# Variants of a minibinder against phosphoglycolate phosphatase

The target is phosphoglycolate phosphatase from Bacillota, possibly a single domain of it.

Target sequence: MINTIIFDLDGTLVDSLEDLADTVNILLNKRGYPAHELDQYRYFVGNGVIKLIERALPQEHKDEVIVLKQEFDEKYSLNCLNKTNAYPGVNELLEKLKKLGFNLAVVTNKPQEHAIKITKTLFPDYFKYVFGNSMRHPKKPDPCLTNLVIDLFDVKKNEVIYIGDSDVDIQTAKNAKVKSIGVAWGFRGARELKDSGADYVVDQADEILEVIDDWSK

Starting binder: HETNEELQERIRQAVEALAVELDKMGLVEDPQDKRLLDLASHMGTSYLSEDEKKRFYRFLQRQAEKVKGDPEVYAKALAAVAAVRAAL

Folding the sequences together gives this model.
């Protein structure tokens, strides 16, 4: 019986794309480098801040990634809640899951400090664990943080679902040997989720509990 | 005038810095101590029960004694001990 749900944050629980894009574009403009359209950032986000910045930088300036990462973290700490908010239906879903007694956690490639700030502000008291990128553990698709959550909840892998919006999330679920639900409303869309091998793909948050009920039969 | 949020971030950072060194040294064998170290290095101590906070504080004190021969690691251990003590 499914009793534990692990969520990605960006593109799954929160629409954070504009705040991420605005922050990176500020840093690019400061240096006189080409900024990018919002929709391009859909394909830059998901593999951690270093990769986001690397993808946004001009080819000849990619050696500046580490310096820009430091500036990004400073600026984003101020900007991360300007336009970022929950996707439609997410708050209602989380309330239902909490009332049903589900174990809830977040595993994200977003830096730990930003993940905590966003989740404490937008989703107070829903998530027992919020694990973002840190110095100690590798990023997704490595299953390390997902396995840590499973161990901390003391549950079996067949009782766990991973929910995310990108191929990184689906691969994380596969590497952790847990079932996955892909959410089509996020950054990448249904085709990538299906091509990556999601166990199920949903278009709206209110579908998720029905899928869980079907899988628990 | 340190807020609870600022204290918890300081705890998280201090514990993470020590934990990286303890990982290299292979010094944490007890599964519950490892669990508390992993959790505190990510989220600080606010998610620990009062008994877990006390256990974790004593664990950090023991690690500080074990590493006192290495000044750099000892300084990290003392910083973690002091930060967690402030939350007790």
């Amino acid at each position: 019986m499914i009793n534990t749900i692990i969520f990605d944050l960006d593109g799954t629980l929160v629409d954070s794309l504009e705040d991420l894009a605005d922050t990176v574009n500020i840093l690019l403009n400061k240096r006189g480098y080409p900024a990018h359209e919002l929709d391009q950032y859909r394909y830059f986000v998901g593999n951690g801040v270093i990769k986001l910045i690397e993808r946004a930088l001009p080819q000849e300036h990619k050696d500046e990634v580490i310096v820009l990462k430091q500036e990004f973290d400073e600026k984003y700490s101020l900007n991360c809640l300007n336009k970022t908010n929950a996707y439609p239906g997410v708050n209602e879903l989380l309330e239902k899951l909490k009332k049903l007694g589900f174990n809830l956690a977040v595993v994200t490639n977003k830096p730990q400090e930003h993940a905590i700030k966003i989740t404490k502000t937008l989703f107070p008291d829903y998530f027992k664990y919020v694990f973002g990128n840190s110095m100690r553990h590798p990023k997704k698709p490595d299953p390390c943080l997902t396995n840590l959550v499973i161990d901390l909840f003391d549950v079996k892998k067949n009782e766990v679902i991973y929910i995310g919006d990108s191929d990184v999330d689906i691969q994380t679920a596969k590497n952790a040997k847990v079932k996955s639900i892909g959410v089509a409303w996020g950054f990448r869309g249904a085709r990538e989720l299906k091509d990556s091998g999601a166990d199920y793909v949903v278009d709206q948050a209110d579908e998720i509990l029905e899928v869980i009920d079907d899988w628990s039969k | 005038h340190e807020t609870n949020e600022e204290l918890q971030e300081r705890i998280r950072q201090a514990v993470e810095a020590l934990a990286v060194e303890l990982d290299k040294m292979g010094l944490v064998e007890d599964p519950q101590d490892k669990r508390l170290l992993d959790l505190a290095s990510h989220m600080g101590t606010s998610y620990l029960s009062e008994d877990e906070k006390k256990r974790f504080y004593r664990f950090l004190q023991r690690q500080a004694e074990k590493v006192k021969g290495d000044p750099e690691v000892y300084a990290k251990a003392l910083a973690a001990v002091a930060a967690v003590r402030a939350a007790l």

All structures here are computed predictions, and each outcome is judged from the modelled interface rather than measured.

## 1. Leu37→Gln

Leu37, in the binder's second helix, only grazes target Arg136. What happens when it becomes glutamine?

The variant is a far poorer predicted binder than the starting design, which remains the baseline. The model cannot place it reliably on the target. So light a contact does not explain the loss, though leucine may help stabilize the binder's fold.

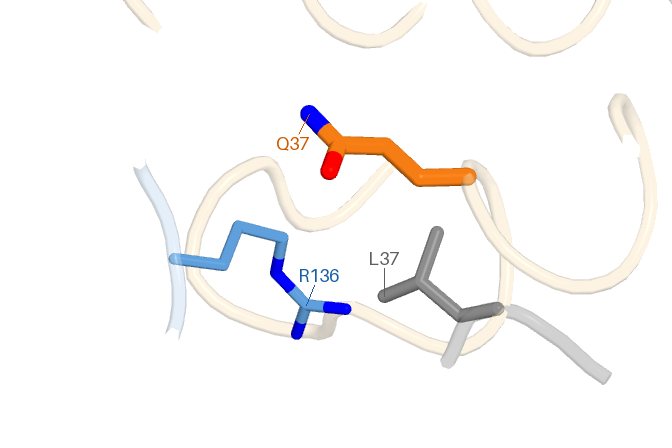
Leu37→Gln overlaid on the baseline's pose near target Arg136, with the old side chain gray, the new one orange and the target blue. Only one of the repeated predictions is pictured each time, with dashes for its possible hydrogen bonds; the description keeps to bonds found in a majority of the models.

## 2. Asp38→Asn

Binder Asp38 forms a salt bridge with target Arg136 and rests against target Leu148. Does its charge matter?

Predicted binding is essentially unchanged, and Asp38 stays. Asparagine hydrogen-bonds to Arg136 and still meets Leu148, while binder Arg35 gains a hydrogen bond to the backbone of target Asp151. A neutral polar partner appears sufficient here.

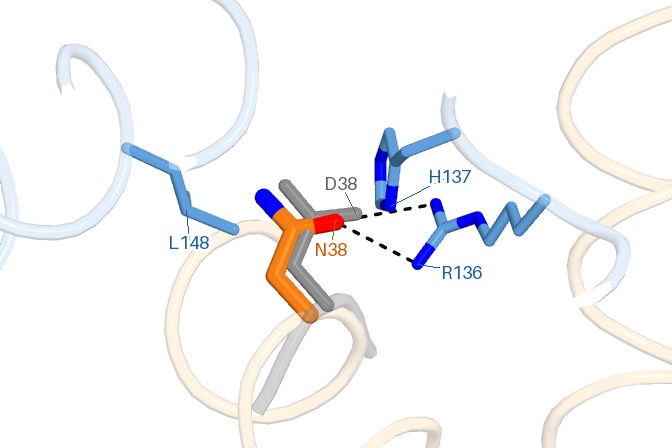
Asp38→Asn with target Arg136, His137 and Leu148.

## 3. His42→Leu

In the binder's second helix, His42 hydrogen-bonds to target Gln112 and His137 and lies against target Phe131 and Leu145. How does leucine compare?

This variant is predicted to bind much more tightly and becomes the baseline. Leu42 keeps a backbone hydrogen bond to Gln112 and nestles against Gln112, Phe131 and His137. Nearby, binder Asp38 now touches His137, and binder Leu39 reaches target Leu152. This partly hydrophobic site probably suits leucine because histidine's hydrogen bonds do not repay the cost of burying its polar ring.

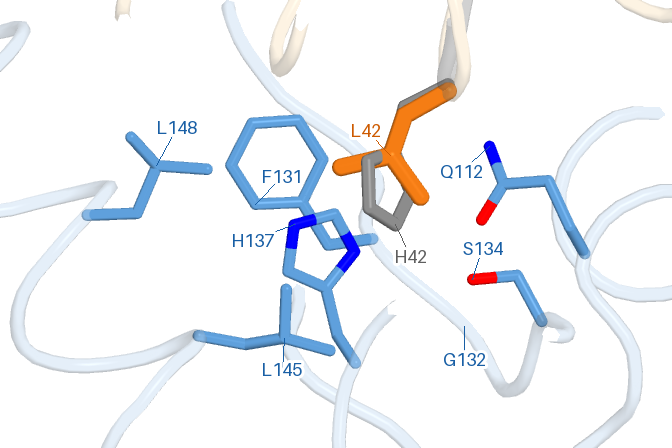
His42→Leu among target Gln112, Phe131, His137 and Leu145.

## 4. Asp23→His

From the binder's first helix, Asp23 makes a salt bridge with target Arg136. What does histidine do in its place?

By the model, the variant is far less likely to bind, so Asp23 is retained. No dependable bound arrangement emerges. A plausible cause is that the bulkier, mostly neutral histidine cannot supply the negative charge that pairs with arginine here.

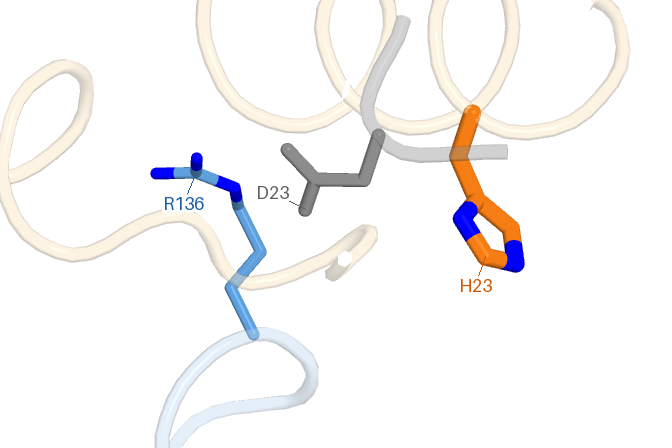
Asp23→His overlaid on the baseline's pose beside target Arg136.

## 5. Ala19→Gly

Binder Ala19, also in the first helix, presses against target Arg136. What follows from removing its methyl group?

The mutation is expected to enhance affinity and joins Leu42 in the baseline. Gly19 hardly meets Arg136, and binder Tyr47 loses its packing against target Lys128. No added contact accounts for the gain, but glycine may leave Arg136 more room to settle among its polar partners.

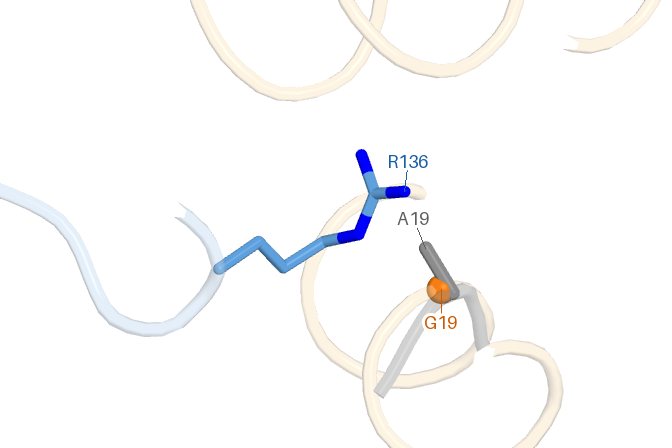
Ala19→Gly next to target Arg136.

## 6. Glu5→Asp

Glu5, early in the binder's first helix, has no consistent contact with the target. Does a shorter acid make a difference?

Modelled affinity stays about level, and the mutation is not kept. Asp5 forms a salt bridge with target Lys120, and binder Tyr47 returns to target Lys128. A peripheral charge pair may be worth little because water competes for both partners.

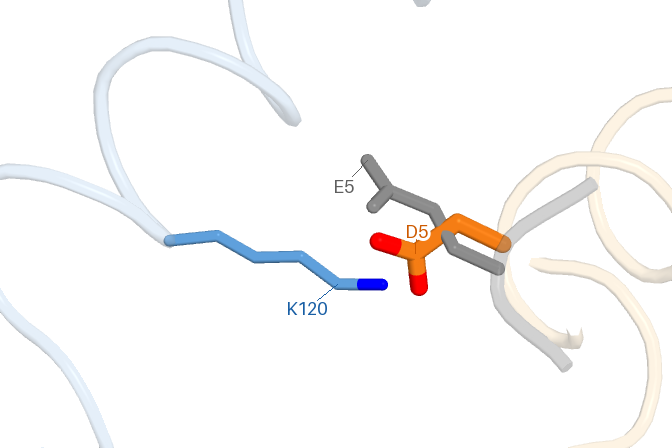
Glu5→Asp with target Lys120.

## 7. Ser41→Val

Ser41, in the binder's second helix, hydrogen-bonds to target Arg136. How does valine fare there?

It is predicted to bind much more weakly, leaving the baseline as it is. Val41 touches target Arg136 and His137, but the hydrogen bond is gone, and binder Glu16 no longer lies against Arg136. Nonpolar contact seems a poor substitute for the small hydroxyl beside this charged group.

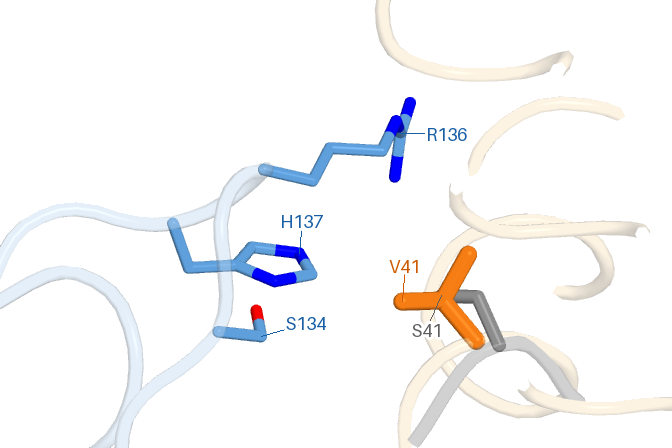
Ser41→Val with target Ser134, Arg136 and His137.

## 8. Met43→Gln

Binder Met43 lies along a target strand, against Tyr129, Val130 and Phe131. What is the effect of a polar side chain of similar length?

The variant is about as likely to bind, by the model, and Met43 remains. Glutamine still contacts both aromatic residues and hydrogen-bonds to the target backbone at Lys128 and Val130. These bonds probably offset the loss of methionine's hydrophobic character.

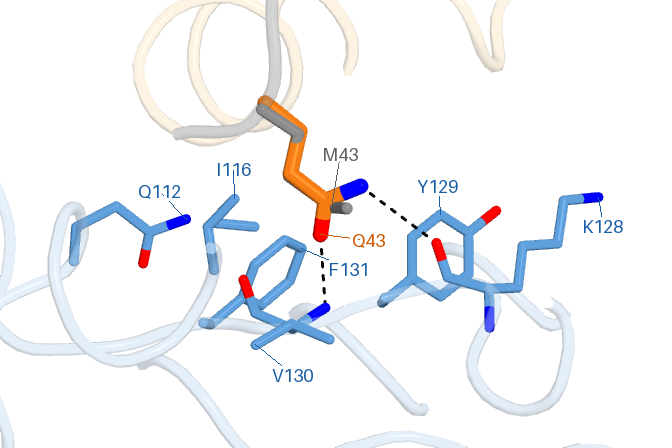
Met43→Gln alongside target Lys128, Tyr129, Val130 and Phe131.

## 9. Leu42→Phe

Binder Leu42 sits against target Phe131 and His137, with its backbone bonded to target Gln112. How does the site respond to a larger hydrophobic residue?

Phenylalanine is expected to reduce affinity, so leucine stays. The ring preserves those contacts and adds packing with target Gln112, Ser134 and Leu145. Since histidine and phenylalanine both trail leucine, the site may fit a branched aliphatic shape better than a flat ring.

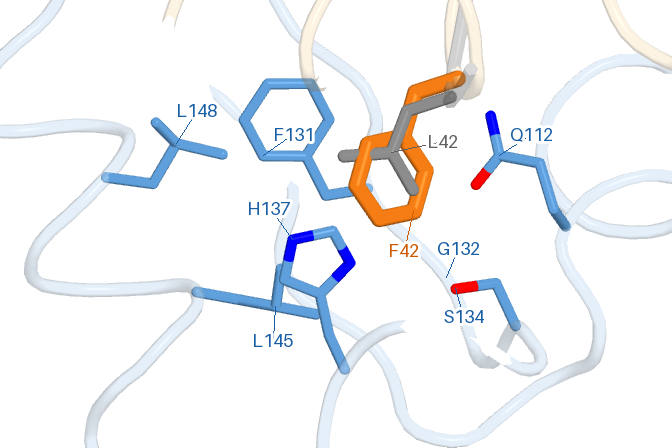
Leu42→Phe among target Gln112, Phe131, Ser134, His137 and Leu145.

## 10. Arg35→Lys

In the baseline, binder Arg35 forms a salt bridge with target Asp151 and leans on target Leu152. Does the choice of basic residue matter?

The two are comparable predicted binders, and Arg35 is kept. Lysine reproduces both interactions, suggesting that a positive charge on a long, flexible chain serves in either form.

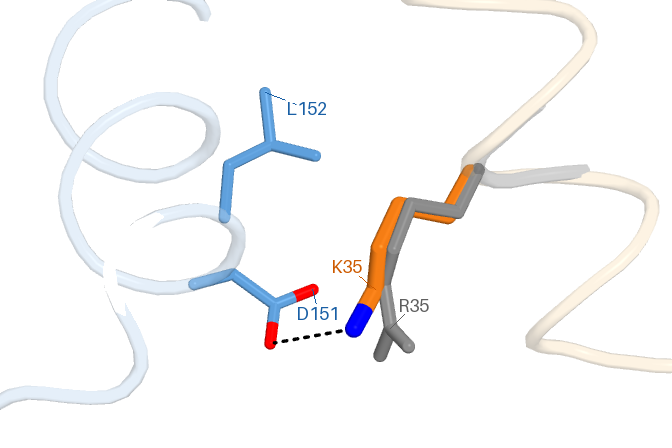
Arg35→Lys with target Asp151 and Leu152.

## 11. Leu39→Ile

Binder Leu39 contacts target Tyr129, Phe131 and Leu152. What comes of moving its branch point closer to the backbone?

Expected affinity hardly shifts, and the baseline keeps leucine. Ile39 retains only Leu152, while binder Leu42 gains packing with target Gln112. The hydrophobic patch appears to tolerate modest rearrangement.

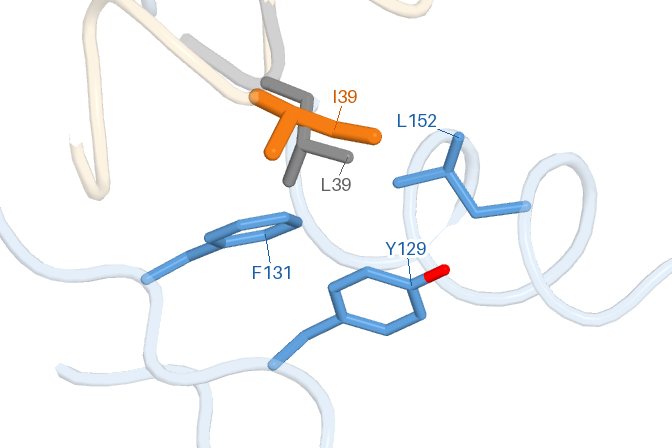
Leu39→Ile with target Tyr129, Phe131 and Leu152.

## 12. Gly19→Ser

Binder Gly19 makes only glancing contact with target Arg136. What happens with a small polar side chain here?

Serine makes a much poorer predicted binder and is dropped. It touches and hydrogen-bonds to Arg136, but binder Glu16 loses its packing against that arginine. With alanine also behind glycine, the likely lesson is that even a small side chain crowds Arg136.

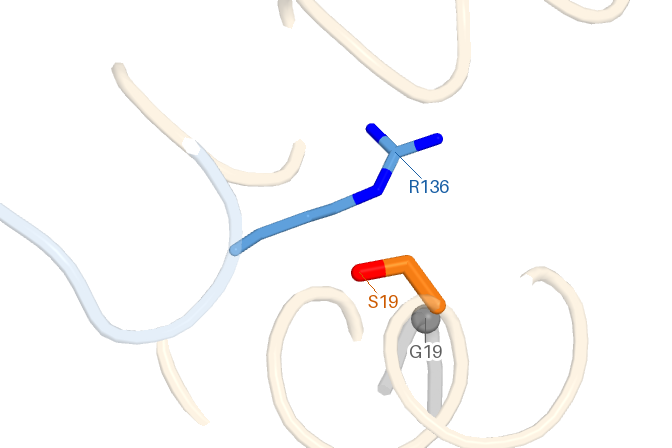
Gly19→Ser next to target Arg136.

## 13. Tyr47→Leu

Tyr47, in a binder loop, brushes target Lys120 and Lys128. What does leucine change?

The variant is more likely to bind, by the model, and becomes the baseline. Leu47 settles against target Lys128 and Tyr129. The smaller side chain probably fits more steadily there, extending the hydrophobic patch made by binder Leu39 and Met43.

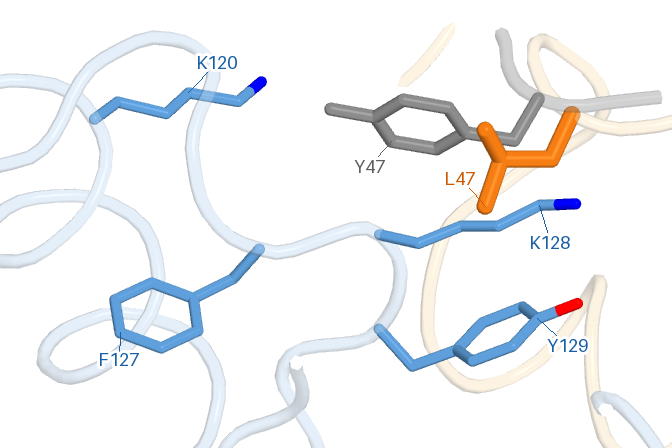
Tyr47→Leu near target Lys120, Phe127, Lys128 and Tyr129.

## 14. Leu18→Phe

Leu18, in the binder's first helix, makes no lasting contact with the target. Does an aromatic ring alter the picture?

Computed binding is much the same, so Leu18 remains. Phenylalanine does not engage the target either, which probably explains the indifference.

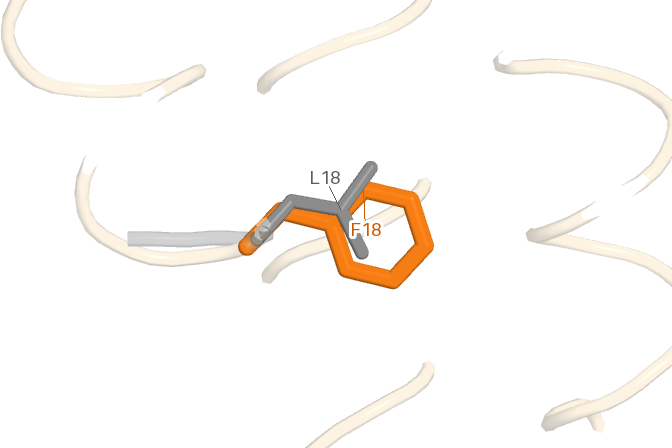
Leu18→Phe, with no target residue near enough to draw.

## 15. Ser41→Trp

Binder Ser41 still hydrogen-bonds to target Arg136. How does tryptophan perform in its place?

The mutation is expected to reduce affinity sharply and is not adopted. Trp41 lies against target Met135 and Arg136 without serine's hydrogen bond. Binder Glu16 loses its bond to the Met135 backbone and its contact with Arg136, and binder Asp38 parts from target Leu148. As with valine, added bulk and the missing hydroxyl seem to disturb the network around Arg136.

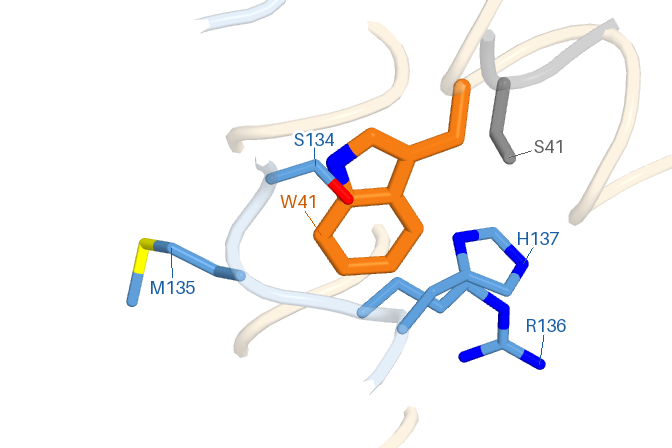
Ser41→Trp with target Ser134, Met135, Arg136 and His137.

## What the predictions favor

The best design carries Ala19→Gly, His42→Leu and Tyr47→Leu. It is a far better predicted binder than the start, and its interface is modelled with confidence.

Final binder: HETNEELQERIRQAVEALGVELDKMGLVEDPQDKRLLDLASLMGTSLLSEDEKKRFYRFLQRQAEKVKGDPEVYAKALAAVAAVRAAL

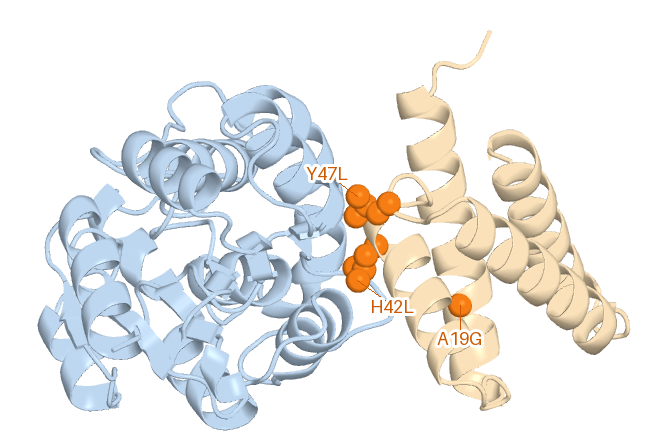
The final complex, with the target pale blue, the binder pale orange and the side chains that differ from the start as orange spheres.

The predictions favor an uncrowded polar cradle for target Arg136. On the binder, that means an acid at position 23, a small hydroxyl at 41, glycine at 19, and either aspartate or asparagine at 38. Leucine at 37 is also strongly preferred over glutamine, for reasons the contacts leave unclear.

They also favor hydrophobic cover for target Tyr129, Phe131 and their neighbors, with leucine at binder positions 42 and 47. Supporting positions allow more latitude: arginine or lysine at 35, leucine or isoleucine at 39, and methionine or glutamine at 43.

The binder changes to avoid, by the model, are a ring at 42, histidine at 23, a side chain at 19 and hydrophobic bulk at 41, even where they add contacts.